# Mutating a nanobody against RuvC

The target is RuvC, a bacterial endodeoxyribonuclease that resolves Holliday junctions in DNA. The site combines a largely hydrophobic helical surface, an exposed strand and the neighbouring loops.

Target sequence: MNRIILGVDPGSRATGYGLIAATGESLLHLESGFIALPAQLSHSQRLARIYQRLESLISRYNPEALAVEAVFLAHNVQSALKLGQVRGVVLLAAGQADIPVFEYSPLTLKKAIVGYGQATKTQVLLMVENLLGLTLNNHNTADALALSLCHHFHSRWPQRSVSPAAI

Starting nanobody (VHH) sequence: QLQLVESGGGLVQPGGSLRLSCEASGFISSKTIEGWYRQAPGKQRELVAYILSTGLTFYADSVKGRFTISRDNAKNTVYLQMNSLRPEDTAIYYCAKWVQVSKGLVEFYWGKGTPVTVSS

In silico complex, binder last:
Amino acid sequence: MNRIILGVDPGSRATGYGLIAATGESLLHLESGFIALPAQLSHSQRLARIYQRLESLISRYNPEALAVEAVFLAHNVQSALKLGQVRGVVLLAAGQADIPVFEYSPLTLKKAIVGYGQATKTQVLLMVENLLGLTLNNHNTADALALSLCHHFHSRWPQRSVSPAAI
Amino acid sequence: QLQLVESGGGLVQPGGSLRLSCEASGFISSKTIEGWYRQAPGKQRELVAYILSTGLTFYADSVKGRFTISRDNAKNTVYLQMNSLRPEDTAIYYCAKWVQVSKGLVEFYWGKGTPVTVSS
Repeated sequence: MNRIILGVDPGSRATGYGLIAATGESLLHLESGFIALPAQLSHSQRLARIYQRLESLISRYNPEALAVEAVFLAHNVQSALKLGQVRGVVLLAAGQADIPVFEYSPLTLKKAIVGYGQATKTQVLLMVENLLGLTLNNHNTADALALSLCHHFHSRWPQRSVSPAAI
Repeated sequence: QLQLVESGGGLVQPGGSLRLSCEASGFISSKTIEGWYRQAPGKQRELVAYILSTGLTFYADSVKGRFTISRDNAKNTVYLQMNSLRPEDTAIYYCAKWVQVSKGLVEFYWGKGTPVTVSS
């Protein structure tokens, strides 16, 4: 049975997404990228663009789970609110499709993907490239794929030494 | 097909050392990651170490500084040098390998495992 997992990395300027299929001992990259949010768009237009893209991906692939990064600790309130609104759109898209959402902390993701919690973003990107046989040049895309892989390892191979975040 | 056979496990006292070997046989077209996992009784299987095709290595926090992964490509063999062993290192150790079949498709292979017991 193919298990399709959608990973989403919410960001105020770009939201990353990554879809994988896992079958037994195979990992297949389906699609990944990021949703650019040009500065000239209003905030409501940015949220709409994110929703429309996620709805399209969910309709096309019918993933069984959505993995998202746990609450981001921003330096200021405005950044935290904007990320929270983007995250709200992600949750709405999943909820409308009756898709369960799983949250993973940066620590959990890094331990699952690289093996230790102090891994750099470059190390995460490198590991995602090797786990999926890809070449990537965008950290938002890599982080989104890392979330989908992290979920797969926690749900399929629970011995990956990392527990999913409770929320 | 690709077969992985681990060896070198056994009983060792705390503070001792063991060297695990994982010999691959069969056709090997391309590899991305080779590594070691372990599973203690009643526990979940966990990552121990990775080595990439480039030679770059990664280690779990619990073994960093004590374990060393290395590779001999000519023999299709991956090693895990385990020093300063502790009772919590007791587990069945599994060799693992990711092989890129095509762009965006990777297959994962396990060995049968080799037991390691650290006790006085």

Numbering is sequential along each chain and follows no antibody scheme. All structures and outcomes here come from computation, not experiment. Mutations are always in the binder, and each mutant is compared with the baseline, the best design so far.

## 1. Q100→H

Problem: Q100, in CDR3, lies against target G133 and hydrogen-bonds to its backbone. What is Q100→H likely to do to binding?

Solution: Likely nothing. Histidine stays against G133 but loses the hydrogen bond, which suggests that this bond contributes little. The starting design remains the baseline.

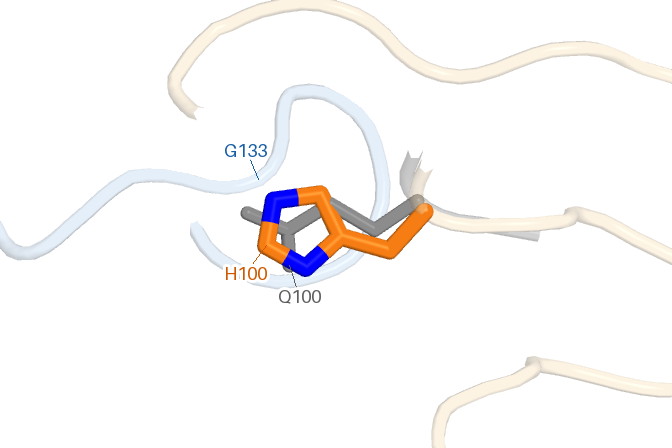
Q100→H beside target G133, with the old side chain in gray, the new one in orange and target residues in blue. Throughout, dashed lines are the polar contacts of just the one model drawn; the text counts only contacts that most of the models share.

## 2. K103→R/G104→Q

Problem: In CDR3, K103 grazes target G133, while G104 makes backbone-to-backbone hydrogen bonds with target H29, L132 and G133. Comment on whether K103→R/G104→Q favours or disfavours binding.

Solution: It is predicted to disfavour binding strongly, and the pair is dropped. The mutant has no reliable modelled pose, so its contacts cannot be read. One plausible cause is that glutamine cannot fit where glycine sits so close to the target, though this mutant does not separate the two mutations.

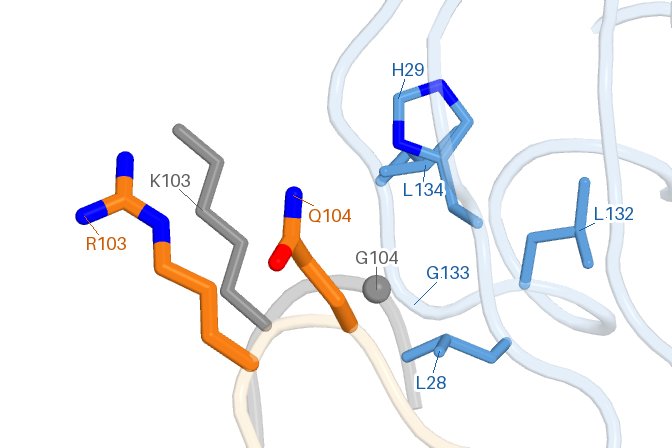
K103→R/G104→Q with target L28, H29, L132, G133 and L134.

## 3. K103→R/E107→N

Problem: K103 only brushes target G133, and E107, also in CDR3, only brushes target E25 and S26. True or false: the K103→R/E107→N mutant binds less tightly than the baseline.

Solution: False; it is predicted to bind more tightly, and both mutations join the baseline. R103 rests against target L134, and N107 hydrogen-bonds to target S26. Removing a negative charge near E25 may also help, but neither mutation can be credited alone. Since R103 is accommodated here, G104→Q becomes the likelier culprit in mutant 2.

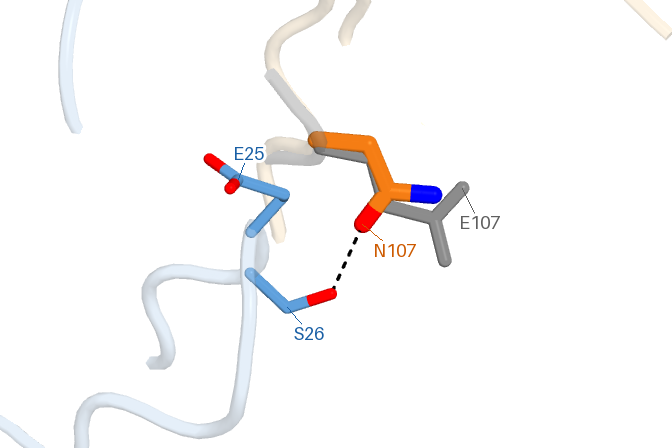
E107→N with target E25 and S26.

## 4. Y59→I

Problem: Y59, in CDR2, makes only glancing contact with target G115 and Y116. Is the Y59→I mutant predicted to bind more strongly?

Solution: No, it appears comparable. Isoleucine skims the same loop residues, so the tyrosine ring and hydroxyl seem dispensable at this edge of the interface. The baseline keeps Y59.

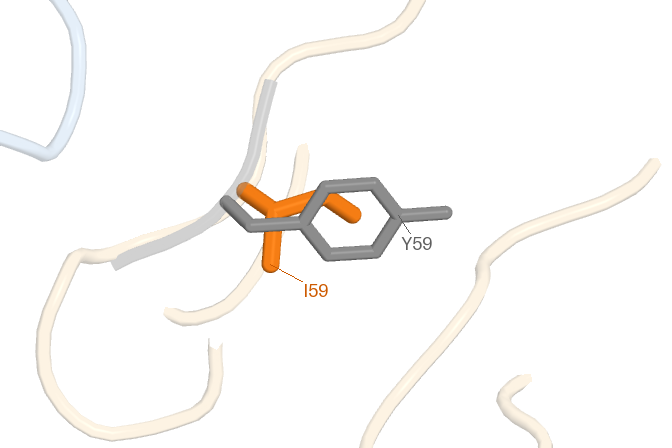
Y59→I, with no target residue close enough to draw.

## 5. V101→I

Problem: V101 is in CDR3 and has no persistent contact with the target. Say whether V101→I hurts or helps binding.

Solution: Neither, by prediction. Isoleucine also makes no lasting contact, so its extra carbon presumably covers no more of the target. V101 stays.

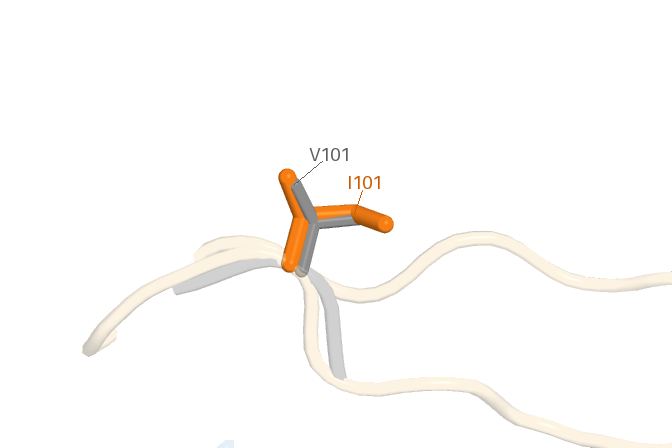
V101→I, with no target residue within drawing range.

## 6. Q100→H

Problem: In the baseline that now carries R103 and N107, Q100 still touches target G133 and bonds to its backbone. In your opinion, does Q100→H push affinity up or down here?

Solution: In neither direction, the prediction suggests. H100 hydrogen-bonds to the backbone of target N130 and touches both N130 and G133, while binder R103 loses its contact with target L134. The gains and losses may simply cancel, and Q100 is retained.

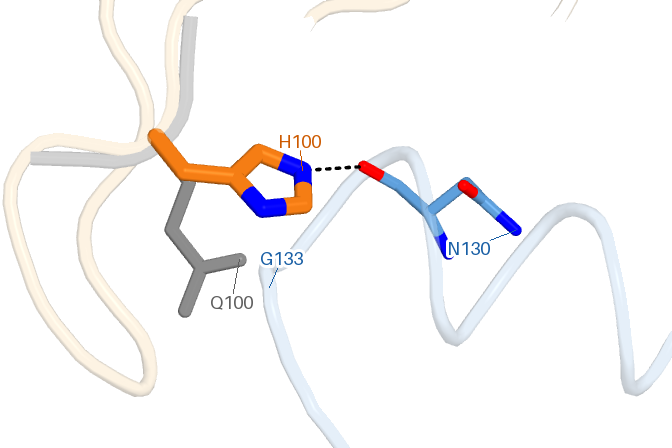
Q100→H with target N130 and G133.

## 7. W98→K

Problem: W98, in CDR3, leans on L131 in a target helix. What is W98→K likely to do to binding?

Solution: Likely diminish it, so W98 stays. Lysine still reaches L131, and binder F108 even gains a contact with target L27, so the contacts alone do not explain the loss. A flexible, charged chain is probably a poorer cover for a hydrophobic surface than a broad indole ring.

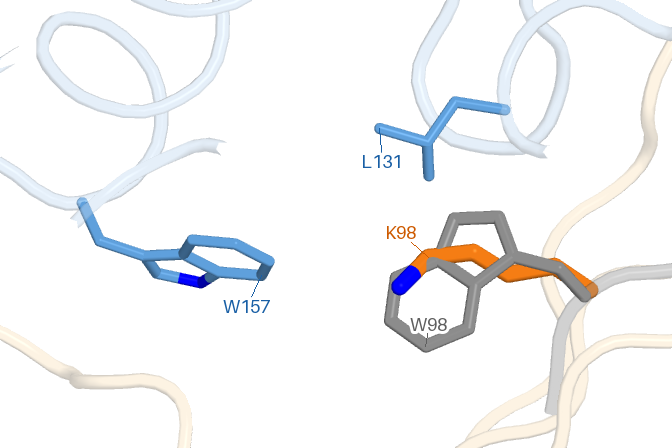
W98→K with target L131 and W157.

## 8. F108→I

Problem: F108, in CDR3, pairs its backbone with that of target E25 and rests against target W157. Comment on whether F108→I favours or disfavours binding.

Solution: It favours predicted binding by a large margin, and I108 enters the baseline. The backbone bond survives, and the side chain now meets target L27 in place of W157. Elsewhere, framework W110 gains a hydrogen bond to target E25, while binder V106 loses contact with target L131. Isoleucine is β-branched and suits an extended backbone, so it may steady the pairing of CDR3 with the target strand while fitting neatly against L27.

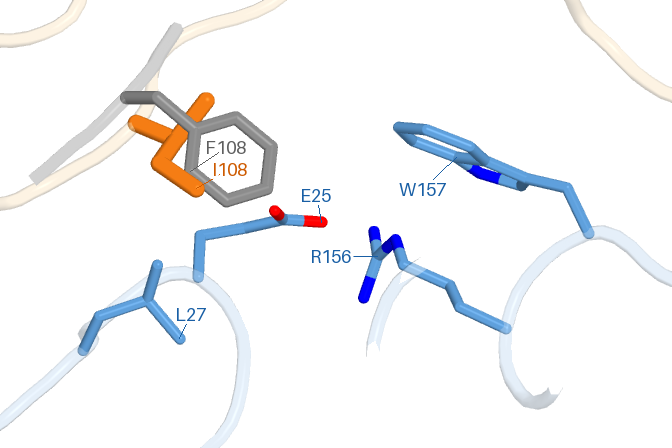
F108→I with target E25, L27, R156 and W157.

## 9. Y59→A/I108→L

Problem: Y59 skims target G115 and Y116, while I108 contacts target L27 and shares a backbone bond with target E25. True or false: the Y59→A/I108→L mutant binds less tightly than the baseline.

Solution: True, it is predicted to bind less tightly, and neither mutation is kept. L108 holds the backbone bond but loses L27, and A59 only grazes G115. Binder Q44, L47 and F58 lose target H154, G115 and L126 respectively, although binder T32 and V106 gain target N130 and L131. Leucine's different branching may fit the strand less well, or alanine may leave the region around CDR2 less supported. The two effects cannot be separated here.

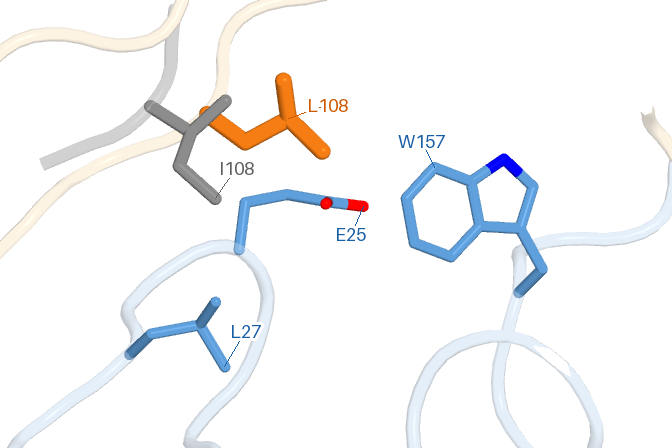
I108→L with target E25, L27 and W157.

## 10. G104→A

Problem: The backbone of G104 bonds to H29 on the target strand and to target L132 and G133 at the end of a helix. Is the G104→A mutant predicted to bind more strongly?

Solution: No, it appears to bind more weakly, and glycine stays. A104 touches H29 and keeps that backbone bond, but the bonds to L132 and G133 disappear, as does the contact of binder R103 with target L134. Even a methyl group seems enough to push the loop away from the helix end, which also fits the result with glutamine in mutant 2.

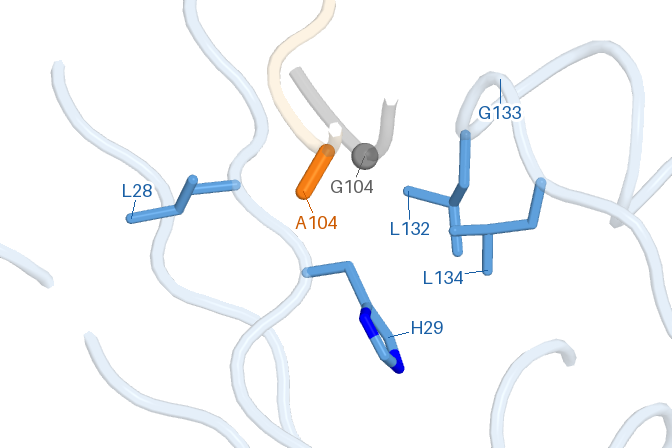
G104→A with target L28, H29, L132, G133 and L134.

## 11. I33→S

Problem: I33, in CDR1, sits against N130 on a target helix. Say whether I33→S hurts or helps binding.

Solution: It hurts predicted binding and is not kept. S33 and binder Y50 both gain hydrogen bonds to N130, and binder V106 regains target L131. In CDR2, however, L52 loses target L126 and M127, and F58 also loses L126. The nonpolar side chain at position 33 probably supports this hydrophobic cluster. New hydrogen bonds can be poor compensation, because polar groups must give up water to form them.

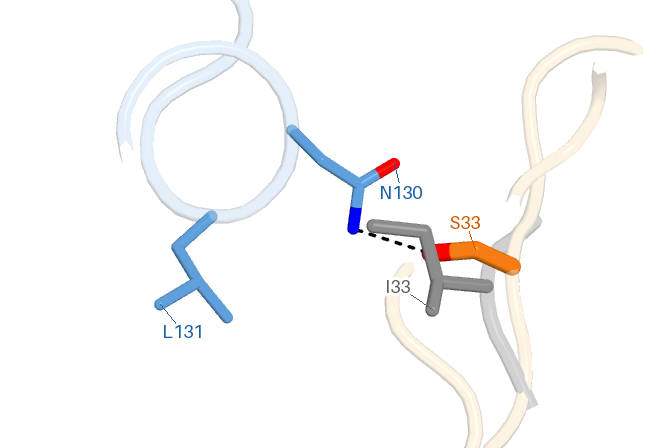
I33→S with target N130 and L131.

## 12. I28→T

Problem: Binder I28, in CDR1, makes no sustained contact with the target. Would you expect I28→T to push affinity up or down?

Solution: In neither direction, it seems from the prediction. Threonine also stays clear of the target, which is probably why the change in polarity matters so little. The baseline is unchanged.

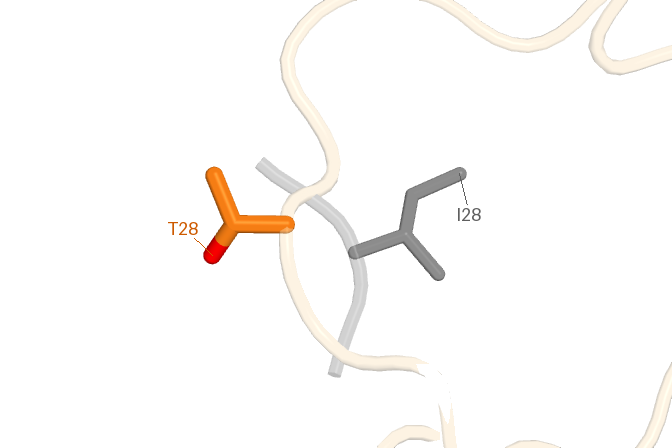
I28→T, with no target residue near enough to show.

## 13. I33→H/G104→L

Problem: I33 contacts target N130, and G104 bonds through its backbone to target H29, L132 and G133. What is I33→H/G104→L likely to do to binding?

Solution: Likely diminish it greatly, and both mutations are dropped. H33 touches and hydrogen-bonds to N130, but L104 keeps only the bond to H29. Binder R103 loses target L134, and binder N107 and W110 lose their hydrogen bonds to target S26 and E25 respectively. This resembles a more severe G104→A, suggesting that leucine's bulk dislodges CDR3, though histidine may share the blame.

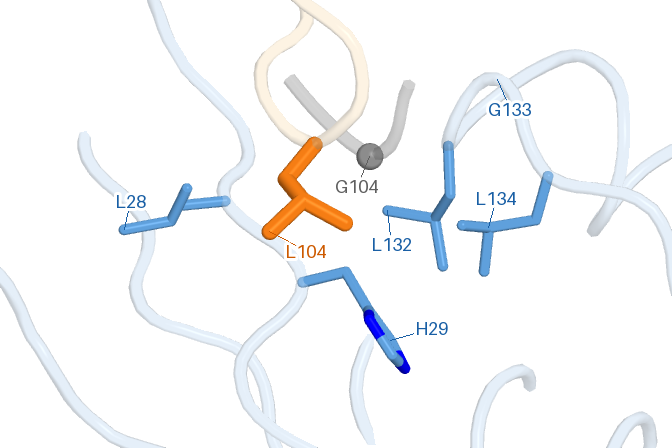
G104→L with target L28, H29, L132, G133 and L134.

## 14. I33→V

Problem: I33 rests on target N130, and valine has the same β-branching with one carbon fewer. Comment on whether I33→V favours or disfavours binding.

Solution: It is predicted to favour binding, and V33 joins the baseline. Valine contacts target M127 and L131 as well as N130, and binder T32 also settles against N130. Framework Q44 loses target P158 and Q159. The smaller side chain may let CDR1 sit more snugly on the helix while keeping the nonpolar character that serine lacks.

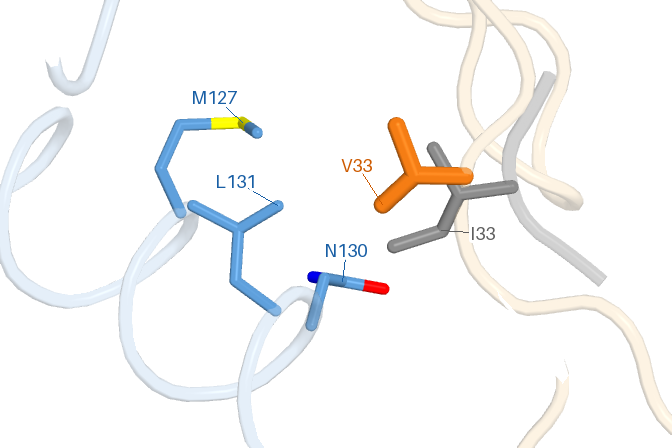
I33→V with target M127, N130 and L131.

## 15. Q100→R

Problem: Q100 continues to touch target G133 and bond to its backbone. True or false: the Q100→R mutant binds less tightly than the baseline.

Solution: False; predicted binding is roughly equal. Arginine reproduces glutamine's contacts with G133, and its charge apparently finds no additional partner. Q100 stays.

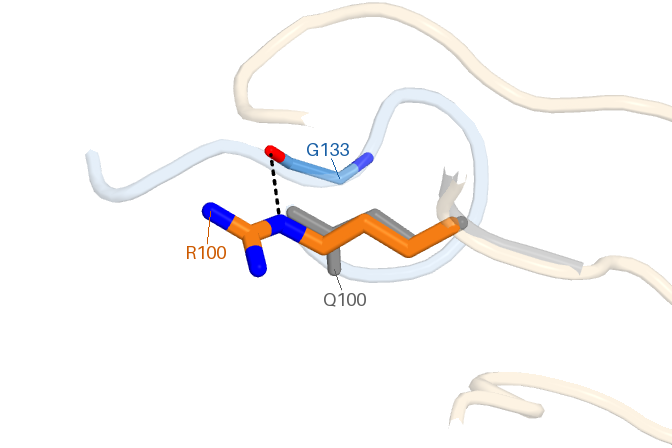
Q100→R with target G133.

## 16. N107→H

Problem: N107 hydrogen-bonds to S26 on the target strand. Is the N107→H mutant predicted to bind more strongly?

Solution: No, it appears comparable. Histidine keeps the bond to S26 and adds contact with target E25, with no evident benefit. Either polar side chain seems able to fill the role, and N107 is retained.

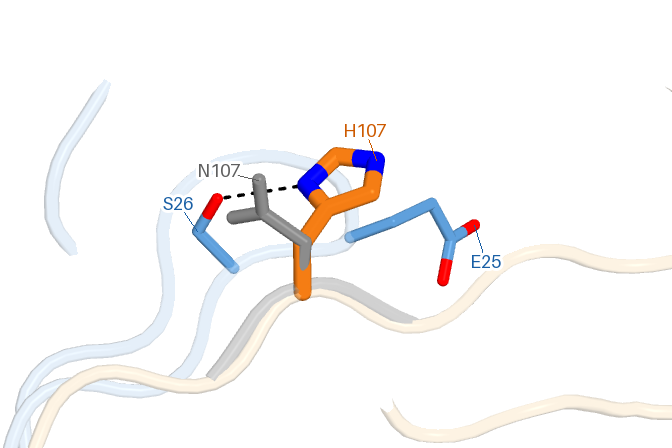
N107→H with target E25 and S26.

## What the target wants from a binder

The best design carries I33→V/K103→R/E107→N/F108→I and is predicted to bind far better than the starting nanobody, with a confidently modelled interface.

Final sequence: QLQLVESGGGLVQPGGSLRLSCEASGFISSKTVEGWYRQAPGKQRELVAYILSTGLTFYADSVKGRFTISRDNAKNTVYLQMNSLRPEDTAIYYCAKWVQVSRGLVNIYWGKGTPVTVSS

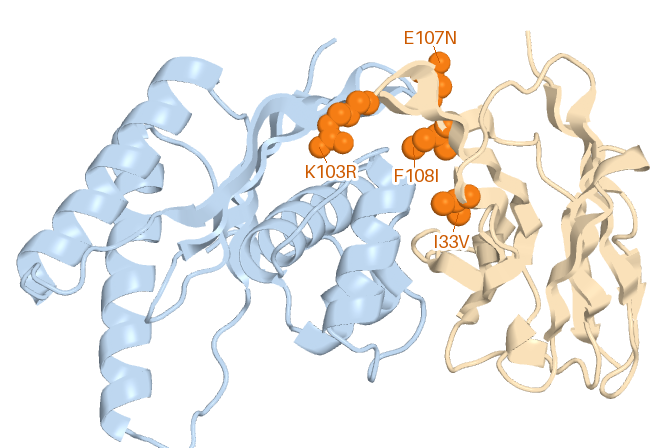
The whole final complex, with the target in pale blue, the binder in pale orange and the side chains that differ from the start as orange spheres.

The predictions favour a CDR3 that runs along the target strand, with the backbones of binder G104, V106 and I108 bonding to target H29, L27 and E25 respectively. Glycine is preferred at 104, where it also reaches target G133. At 108, isoleucine does much better than phenylalanine, while leucine appears only in a double mutant with weaker predicted binding. R103 and N107 are favoured as a pair, and histidine serves about as well at 107 as a partner for target S26.

On the helical surface, the predictions favour well-fitted nonpolar side chains: a compact valine at 33 against target M127, N130 and L131, and tryptophan at 98 against target L131 and F153. Binder Y50, L52 and F58 complete the cover around target M127, though no mutant tests them.

The changes to avoid, by these predictions, are adding a side chain at binder position 104 and trading hydrophobic packing for polarity, as with serine at 33 or lysine at 98. The single mutations tried at binder positions 28, 59, 100 and 101 make little predicted difference.